# Antibody Fv variants against a Sphingomonadales MarR family transcriptional regulator

Target sequence: MTQAAPNLDDLIANPEGPLAQFLCFSVYSTGLAFNRLYKPLLDRLGLTYLQYITLIALSRRDDQTVKELGEALFLESNTLTPLLKRLEASNLLTRRRDTADERVVRLALTAQGREVLREARCVPGEVLEATGMAVEELIALNDQLKVLRGNLQAGAR

Starting Fv, numbered sequentially along each chain: VH: QVQLVQSGAEVKKPGSSVKVSCKASGDILENFAASWVRQAPGQGLEWMGGIRLSRGRTNYAPKFQDTVTITADKSTNTVYMEMRSLRSEDTAVYYCASLIILPSGSGILEPWGQGTLVTVSS VL: QSALTQPASVSGSPGQSITISCTGTSSDVGDRFHVSWYQQHPGKAPKLMIFDDDERESGVSNRFSGSKSGNTASLTISGLQVEDEADYYCSSFAIIKRSTVFGGGTKLTVL

Co-folded model of the target and the binder:
């Protein structure tokens, strides 16, 4: 290959090269931008982003195990357990041992947890408007991100 | 907690126009969105269109696209629905309702205004 | 264009259970679209009862439940009470167009 400094066209042609690094950084920095956007919205409710997403996940499927929730949130149990303890202390969810297997912990939203989500109903619309993109563009992007994430997970194992 | 208060009942002649207001109060967000829904006597709910307050963007059901104009005054948090060329068939209760988009991508209407009766008669 | 189809009326006696159906196309009642249910008493604005197919709104009795299977959503009211007598509307929302579609409504009579 040439001794000249790489230009953008050469970098794009190499799927293992710097373009992959730009994509990784773009995904990472987009996540930071979302967190910055969510923070003032969720501070009014006394929630962190992970707490909010956890409550959303439980609202869609109650009585989940900690393992099932960890898989849904892409979190390990050592990260998830402190999060759940804080939510339980705030009376937003309950944790109980499964009657058939005491090693299994099941989770349910409380009435207070559901009320916090009702108060948070404006959050998705605010975030949607802040993207500045057409809804069909956002749907297509999200579908591609799900495929990418699935491929990355399969490749890691 | 948003409250929606609509303007009072109106009696109109065929061929005239009416402008119904819907004032939002309480904890109003930048992206507040409203829908207009009408209900003729003894009939079902019929979605007319909506507006997003932040940018004034509107969308209309095809049936109302040529006769209805939805506007907003962001400084007063008030949404307006104007219907032109009124006919007797336009006699109905006109509701505004807040549109909330949920994480699922669904949209719900909550809360609703109290409704505004528009009577079109000669 | 498709509309959501509901029975015009249903009736039941106090204490019974009744179910109101709402049938549409896959674009109205499909995997990416969720159904809501509204209750309307005479002279009053509609009230949200069920959202996201089966989620109960705050303050709504647990006698009200929702479900969806294929292109049909259902509202079930158990332990029927006289005050449940009202009109019930299903609706769906198309997020791309930000448009709402209502079913024709079902009058519930409690005898």
């Amino acid at each position: 290959m040439t001794q000249a400094a790489p230009n953008l066209d050469d970098l794009i042609a190499n799927p293992e090269g710097p373009l992959a690094q730009f994509l990784c950084f773009s995904v990472y920095s987009t996540g930071l931008a979302f967190n910055r956007l969510y923070k003032p919205l969720l501070d009014r409710l006394g929630l962190t982003y992970l707490q909010y997403i956890t409550l959303i996940a439980l609202s869609r499927r109650d009585d989940q195990t900690v393992k099932e929730l960890g898989e849904a949130l892409f979190l390990e149990s050592n990260t998830l357990t402190p999060l759940l303890k804080r939510l339980e202390a705030s009376n937003l969810l309950t944790r109980r041992r499964d009657t058939a297997d005491e090693r299994v912990v099941r989770l349910a939203l409380t009435a207070q947890g559901r009320e916090v989500l009702r108060e948070a109903r404006c959050v998705p619309g605010e975030v949607l408007e802040a993207t500045g993109m057409a809804v069909e563009e956002l749907i297509a992007l999200n579908d591609q991100l799900k495929v990418l994430r699935g491929n990355l997970q399969a490749g890691a194992r | 907690q948003v409250q929606l208060v609509q303007s009072g009942a109106e009696v109109k002649k065929p061929g005239s126009s009416v402008k119904v207001s819907c004032k939002a109060s309480g904890d109003i967000l930048e992206n507040f969105a409203a829908s207009w829904v009408r209900q003729a006597p003894g009939q079902g709910l019929e979605w007319m269109g909506g507006i997003r307050l932040s940018r004034g963007r509107t969308n209309y059901a095809p049936k109302f696209q040529d006769t209805v104009t939805i506007t907003a005054d962001k400084s007063t948090n008030t949404v307006y629905m104007e219907m032109r060329s009124l006919r007797s068939e336009d006699t109905a209760v006109y509701y505004c309702a807040s549109l909330i988009i949920l994480p699922s991508g669904s949209g719900i209407l909550e809360p609703w205004g109290q409704g505004t009766l528009v009577t079109v008669s000669s | 264009q498709s509309a959501l189809t509901q029975p015009a009326s249903v009736s039941g006696s106090p204490g019974q259970s009744i179910t109101i159906s709402c049938t549409g196309t896959s674009s109205d009642v499909g995997d990416r679209f969720h159904v809501s249910w509204y209750q309307q008493h005479p002279g009053k604005a509609p009230k949200l009862m069920i959202f996201d197919d089966d989620e109960r709104e705050s303050g709504v009795s647990n006698r009200f439940s929702g479900s969806k299977s294929g292109n049909t959503a259902s509202l079930t009211i158990s332990g029927l009470q006289v005050e449940d007598e009202a009109d019930y509307y299903c609706s769906s929302f198309a997020i791309i167009k930000r448009s709402t579609v209502f079913g024709g409504g079902t009058k519930l009579t409690v005898l």

All structures and outcomes are computed rather than measured, with each shift in binding reflecting how a model rates that variant's interface.

## CDR-H1 and the light-chain loops

The first candidate combines heavy E30G with light I95L and is predicted to boost binding. Heavy Glu30 only grazes target Glu126, so glycine gives up little and removes a negative charge beside an acidic residue. Heavy Asn31 gains a hydrogen bond to that glutamate, while light Leu95 rests against target Val135 as the isoleucine did. Charge relief is a plausible explanation, but neither change can be credited alone. This candidate becomes the template.

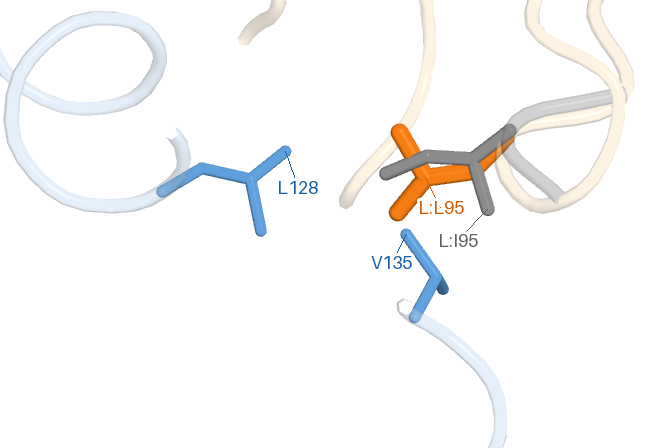
Light I95L beside target Leu128 and Val135, with the old side chain in gray, the new one in orange and target residues in blue. Each close-up shows one of several predicted models, with close polar atoms joined by dashes; the description keeps to bonds found in a majority of the models.

Light L95P is predicted to be very harmful. The template's leucine covers target Val135, whereas with proline the model cannot place the antibody reliably. Proline has a shorter reach and restricts the backbone, so it may both weaken the nonpolar contact and distort CDR-L3. Leucine stays.

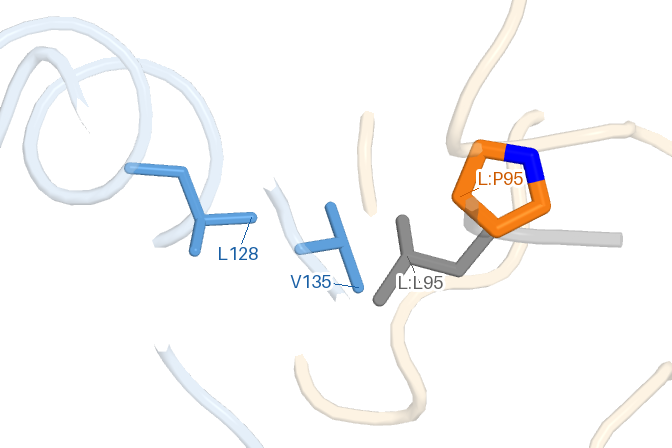
Light L95P with target Leu128 and Val135.

Light R32K is predicted to be harmless, with no gain either. The arginine pairs with target Asp143 in the starting design, but in the template it lies near the like-charged target Lys146. Its lysine replacement finds no lasting partner. Elsewhere, heavy Arg55 loses a salt bridge to target Glu129 as heavy Arg52 settles against that residue. Light Arg32 seems to contribute little here, and the template is unchanged.

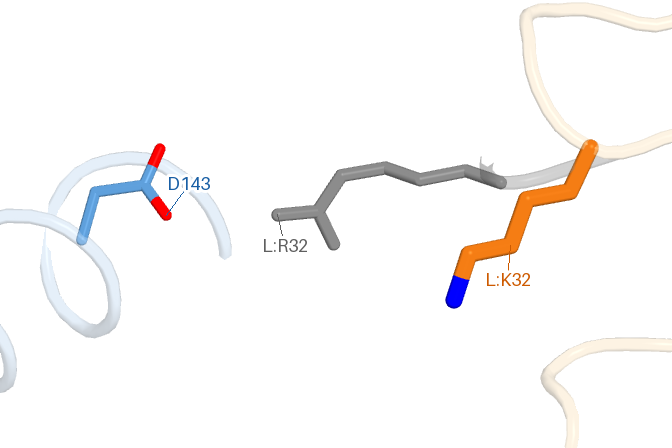
Light R32K near target Asp143.

Heavy A33S scores level with the template. Neither alanine nor serine at this CDR-H1 position makes consistent contact with the target, so the added hydroxyl apparently has nothing to offer the interface. The change is not adopted.

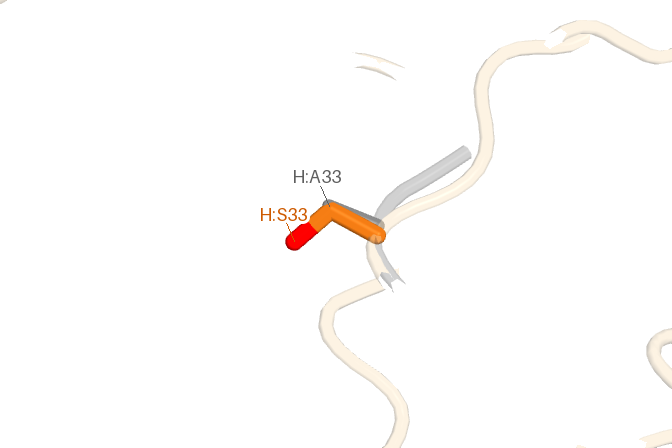
Heavy A33S, with no target residue near enough to be drawn.

## The light chain opposite the target helices

Light E57W is computed to be strongly unfavorable. Glu57, in CDR-L2, forms salt bridges with both target Arg118 and Arg121, and the tryptophan variant yields no dependable binding mode. An indole ring can stack against arginine, but it is bulky and cannot balance two positive charges. The glutamate is retained.

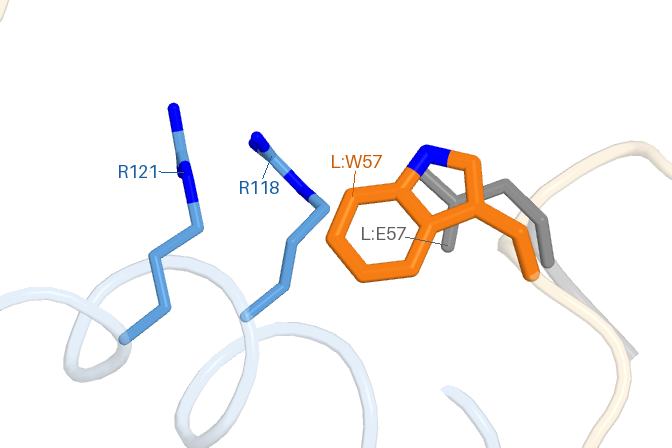
Light E57W with target Arg118 and Arg121.

Light I96F is predicted to diminish binding. In the template, this CDR-L3 isoleucine fits against target Val135, Glu136 and Ile139; with phenylalanine, the arrangement of the complex becomes uncertain. Both side chains are hydrophobic, which suggests that this helical surface accepts a compact, branched group more readily than a broad ring. The candidate is dropped.

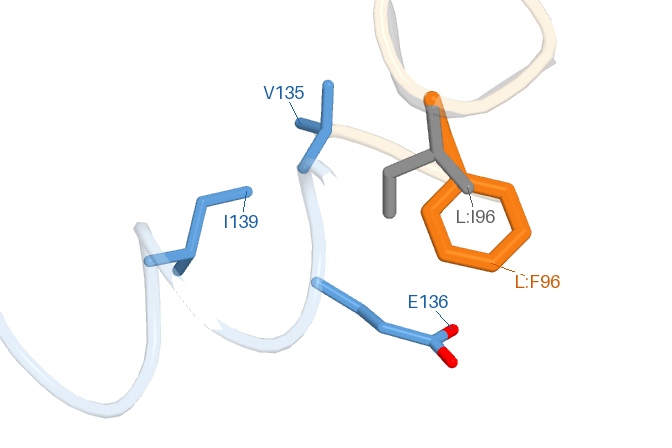
Light I96F beside target Val135, Glu136 and Ile139.

Light F51Q scores below the template. The framework phenylalanine makes only glancing contact with target Arg121, while glutamine forms a hydrogen bond to it. Heavy Ile108 also comes to lie against Arg121, and heavy Arg52 against target Glu129. These added contacts do not explain the decline. The ring may help support the neighboring loops, and it is kept.

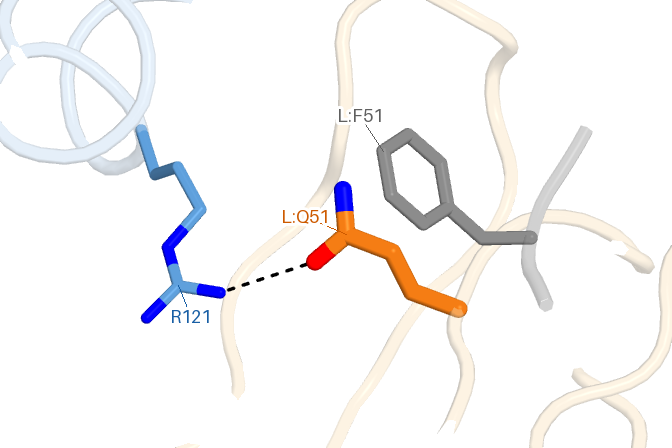
Light F51Q next to target Arg121.

Light E57Q scores far below the template. The salt bridges from Glu57 to target Arg118 and Arg121 are no longer possible, and the model again fails to settle on a complex. Glutamine nearly matches glutamate in size and can still form hydrogen bonds, so bulk cannot account for this result. Taken with the tryptophan variant, it points to negative charge as the requirement, and Glu57 remains.

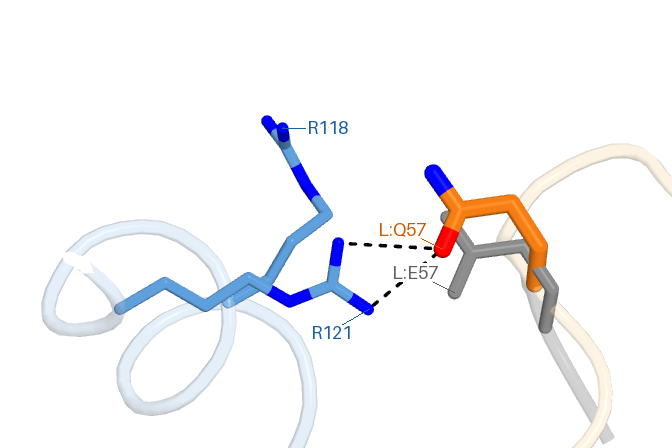
Light E57Q facing target Arg118 and Arg121.

Heavy I101M together with light F51E is predicted to diminish binding sharply. Heavy Ile101, in CDR-H3, skims target Arg121, Pro124, Gly125 and Leu128, and light Phe51 sits at the edge of Arg121. The double variant cannot be positioned with confidence, although a glutamate might seem a natural partner for arginine. Losing the aromatic ring could matter, as with F51Q, but the more flexible methionine may also contribute. Neither change is carried forward.

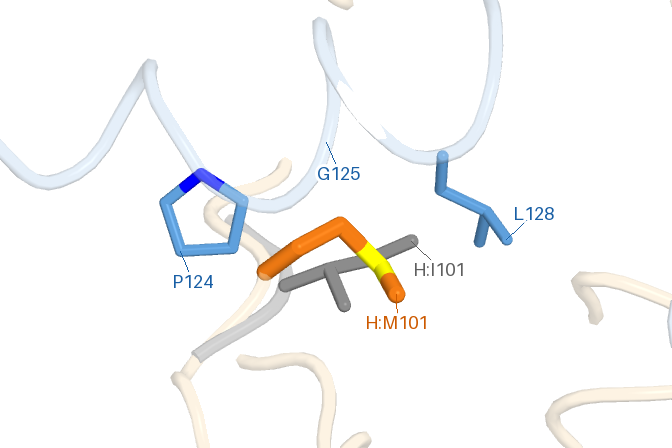
Heavy I101M near target Pro124, Gly125 and Leu128.

## Nonpolar contacts of the heavy-chain loops

A candidate with heavy L29I and light L95I is computed to be neutral. Heavy residue 29 moves from target Cys122 to target Arg44 and Leu45, and the backbone of heavy Ile28 gains a hydrogen bond to Arg44. Light Ile95 keeps the contact with target Val135 and adds target Leu128. Meanwhile, heavy Arg52 and Arg55 both lose salt bridges to target Glu129, with Arg52 turning to target Gly125 and Glu126. Gains and losses may cancel, and the template keeps both leucines.

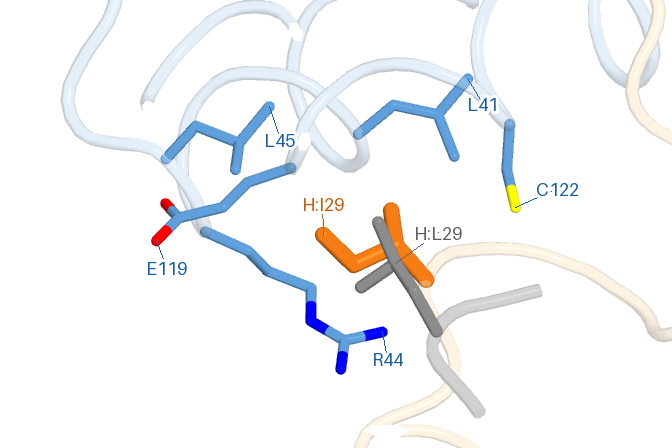
Heavy L29I among target Leu41, Arg44, Leu45, Glu119 and Cys122.

Heavy I100V with light S58A leaves predicted binding essentially unchanged. Valine in CDR-H3 lies against target Arg121 just as isoleucine does, and alanine in CDR-L2 makes firmer contact with target Arg118 than serine. The hydrocarbon stem of an arginine can accommodate small nonpolar groups, which may be why the pair is tolerated. The template is left as it is.

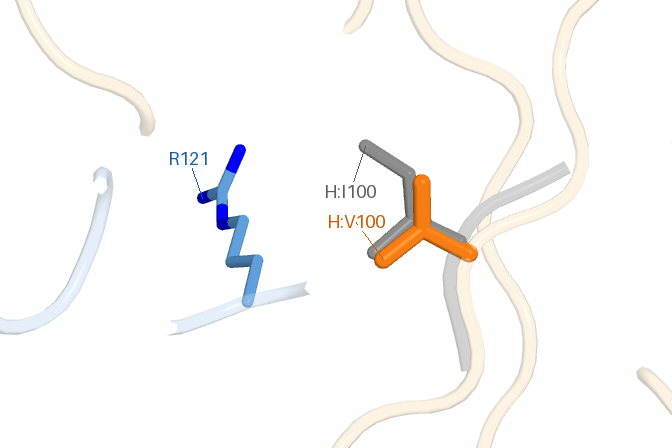
Heavy I100V against target Arg121.

Heavy P103F is predicted to be helpful. Proline and phenylalanine at this CDR-H3 position both contact target Ile56 and Pro124, but the aromatic ring probably covers more of this nonpolar patch. Farther away, heavy Asp27 gains a salt bridge to target Arg44 and heavy Ser54 a hydrogen bond to target Glu129, suggesting a small adjustment of the whole heavy chain. The candidate is the new template.

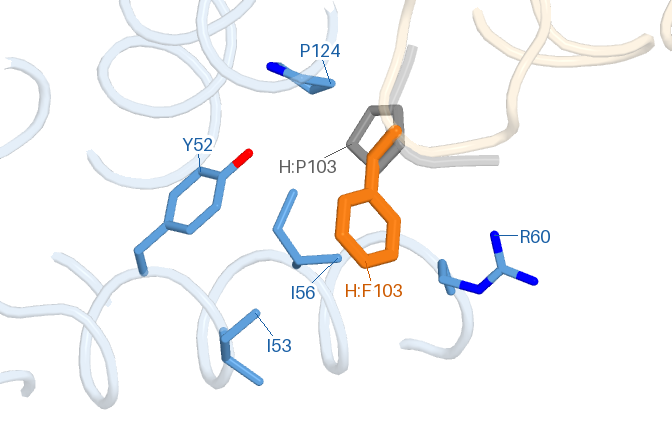
Heavy P103F with target Tyr52, Ile53, Ile56, Arg60 and Pro124.

## CDR-L3 and the heavy-chain H2 and H3 loops

Light A94D scores above the template. Neither the alanine nor the aspartate engages the target steadily, so direct contacts do not account for the gain. Heavy Leu29 picks up target Leu45 and light Arg32 picks up target Ile139, while heavy Ser54 loses its bond to target Glu129. An indirect effect on the shape of CDR-L3 is possible. Asp94 joins the template.

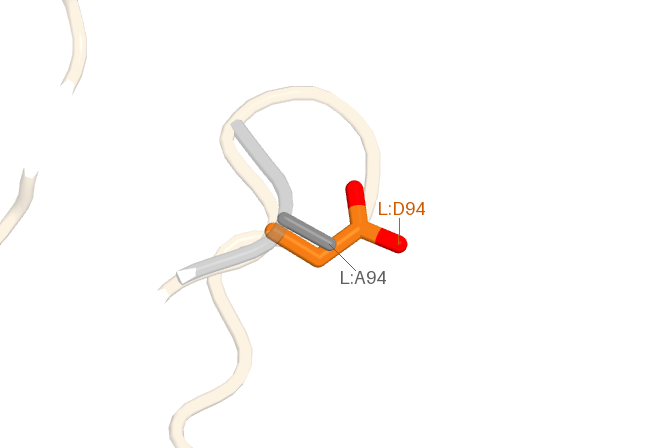
Light A94D, which has no target residue close enough to show.

Heavy F103Y is predicted to make no appreciable difference. Phenylalanine in the current template touches target Ile56, Arg60 and Pro124. Tyrosine keeps Ile56 and Pro124 but not Arg60, and light Arg32 loses its contact with target Ile139. The ring common to both residues appears to be what matters, with no benefit from the hydroxyl. Phenylalanine stays.

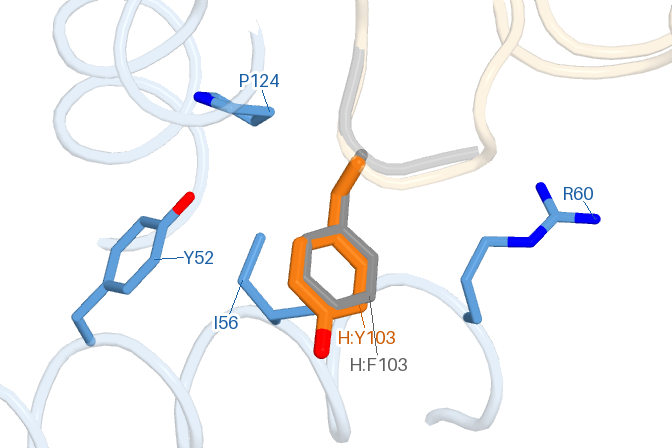
Heavy F103Y beside target Tyr52, Ile56, Arg60 and Pro124.

Light L95Y is computed to be unfavorable. Tyrosine preserves the leucine's contact with target Val135 and also reaches target Leu128, while light Arg32 parts from target Ile139. Touching more residues need not mean a better fit. Considering the isoleucine, leucine and proline variants as well, this site seems best suited to a medium-sized, branched aliphatic side chain. The template keeps Leu95.

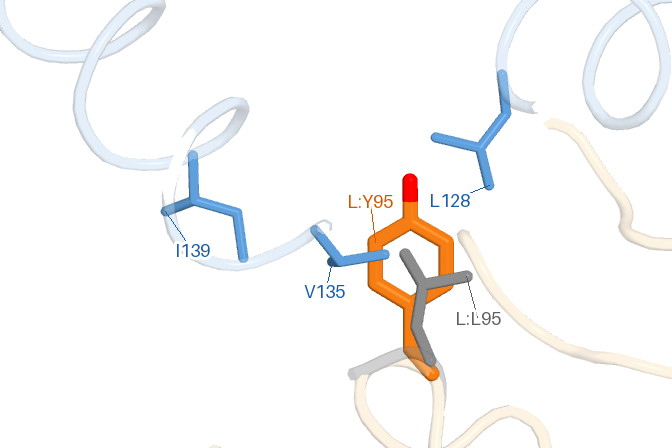
Light L95Y with target Leu128, Val135 and Ile139.

Light R98L is predicted to boost binding. The arginine forms a salt bridge with target Glu129, whereas leucine merely brushes target Leu128. Heavy Arg55 gains contact with target Gly132 and heavy Ile101 with target Gly125, although light Arg32 loses target Ile139. Heavy Arg52 and Arg55 already lie near Glu129, so a third arginine may be redundant, and removing it may ease crowding of positive charge. This candidate becomes the template.

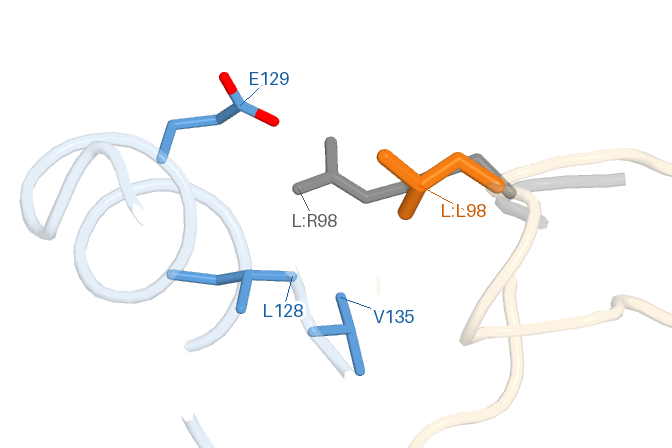
Light R98L near target Leu128, Glu129 and Val135.

Heavy R55S is predicted to be harmful. Arg55, in CDR-H2, donates hydrogen bonds to the backbone of target Glu129 and Ala130 and lies across Glu129 and Gly132, a position that suggests it caps the end of the helix. The short serine holds none of these contacts. Heavy Phe32 newly meets target Gly125, Leu128 and Glu129, but heavy Asp27 loses target Arg44 and heavy Leu29 loses target Leu41 and Leu45. The arginine probably helps position the heavy chain, and it is retained.

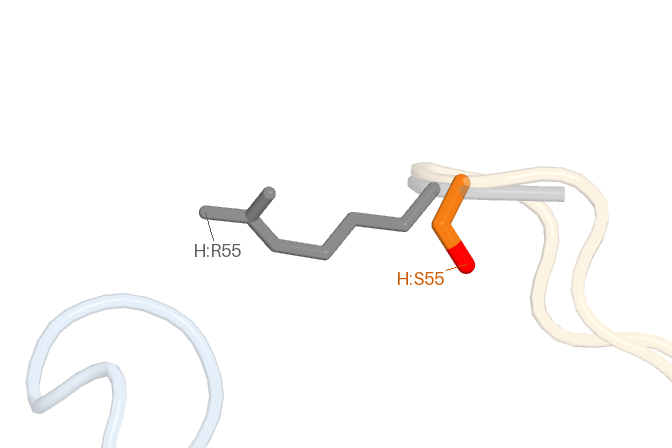
Heavy R55S, with the old binder overlaid on the new pose and no target residue close enough to be drawn.

## The resulting interface

The best design carries heavy E30G and P103F and light A94D, I95L and R98L. It scores far above the starting Fv, and its interface is modelled with confidence.

Its sequence is: VH: QVQLVQSGAEVKKPGSSVKVSCKASGDILGNFAASWVRQAPGQGLEWMGGIRLSRGRTNYAPKFQDTVTITADKSTNTVYMEMRSLRSEDTAVYYCASLIILFSGSGILEPWGQGTLVTVSS VL: QSALTQPASVSGSPGQSITISCTGTSSDVGDRFHVSWYQQHPGKAPKLMIFDDDERESGVSNRFSGSKSGNTASLTISGLQVEDEADYYCSSFDLIKLSTVFGGGTKLTVL

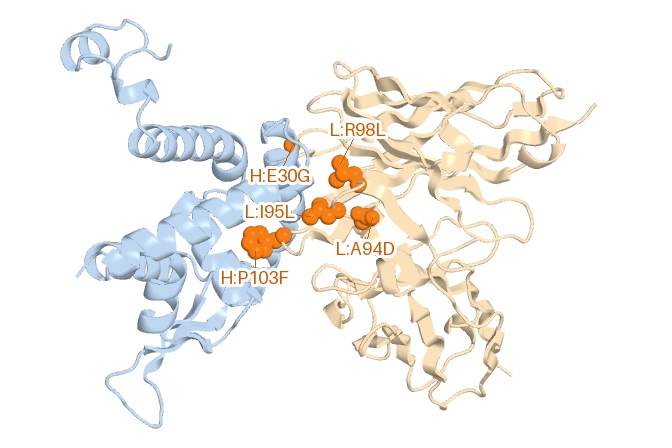
The whole final complex, with the target in pale blue, the binder in pale orange and side chains that differ from the start as orange spheres.

The predictions favor charge matched to specific sites on this target. Light 57 needs an acidic side chain opposite target Arg118 and Arg121. Heavy 55 favors a long hydrogen-bond donor, here arginine, that reaches the backbone of target Glu129 and Ala130. Heavy Arg52 pairs with target Glu129, heavy Asp27 with target Arg44, and heavy Asn31 with target Glu126, although these three binder positions are untested.

The nonpolar sites differ in the shapes they prefer. An aromatic ring at heavy 103 suits target Ile56 and Pro124, whereas branched aliphatic residues at light 95 and 96 suit the surface around target Val135. Aliphatic residues at heavy 29 and 100 cover target Leu45, Cys122 and the stem of Arg121. The predictions also favor leucine over arginine at light 98 and, for unclear reasons, aspartate at light 94.

Changes to avoid, on the same computed evidence, are neutralizing light Glu57, shortening heavy Arg55 to serine, placing proline at light 95 or aromatic rings at light 95 or 96, and making light Phe51 polar. An extra hydrogen bond or salt bridge does not by itself ensure better predicted binding.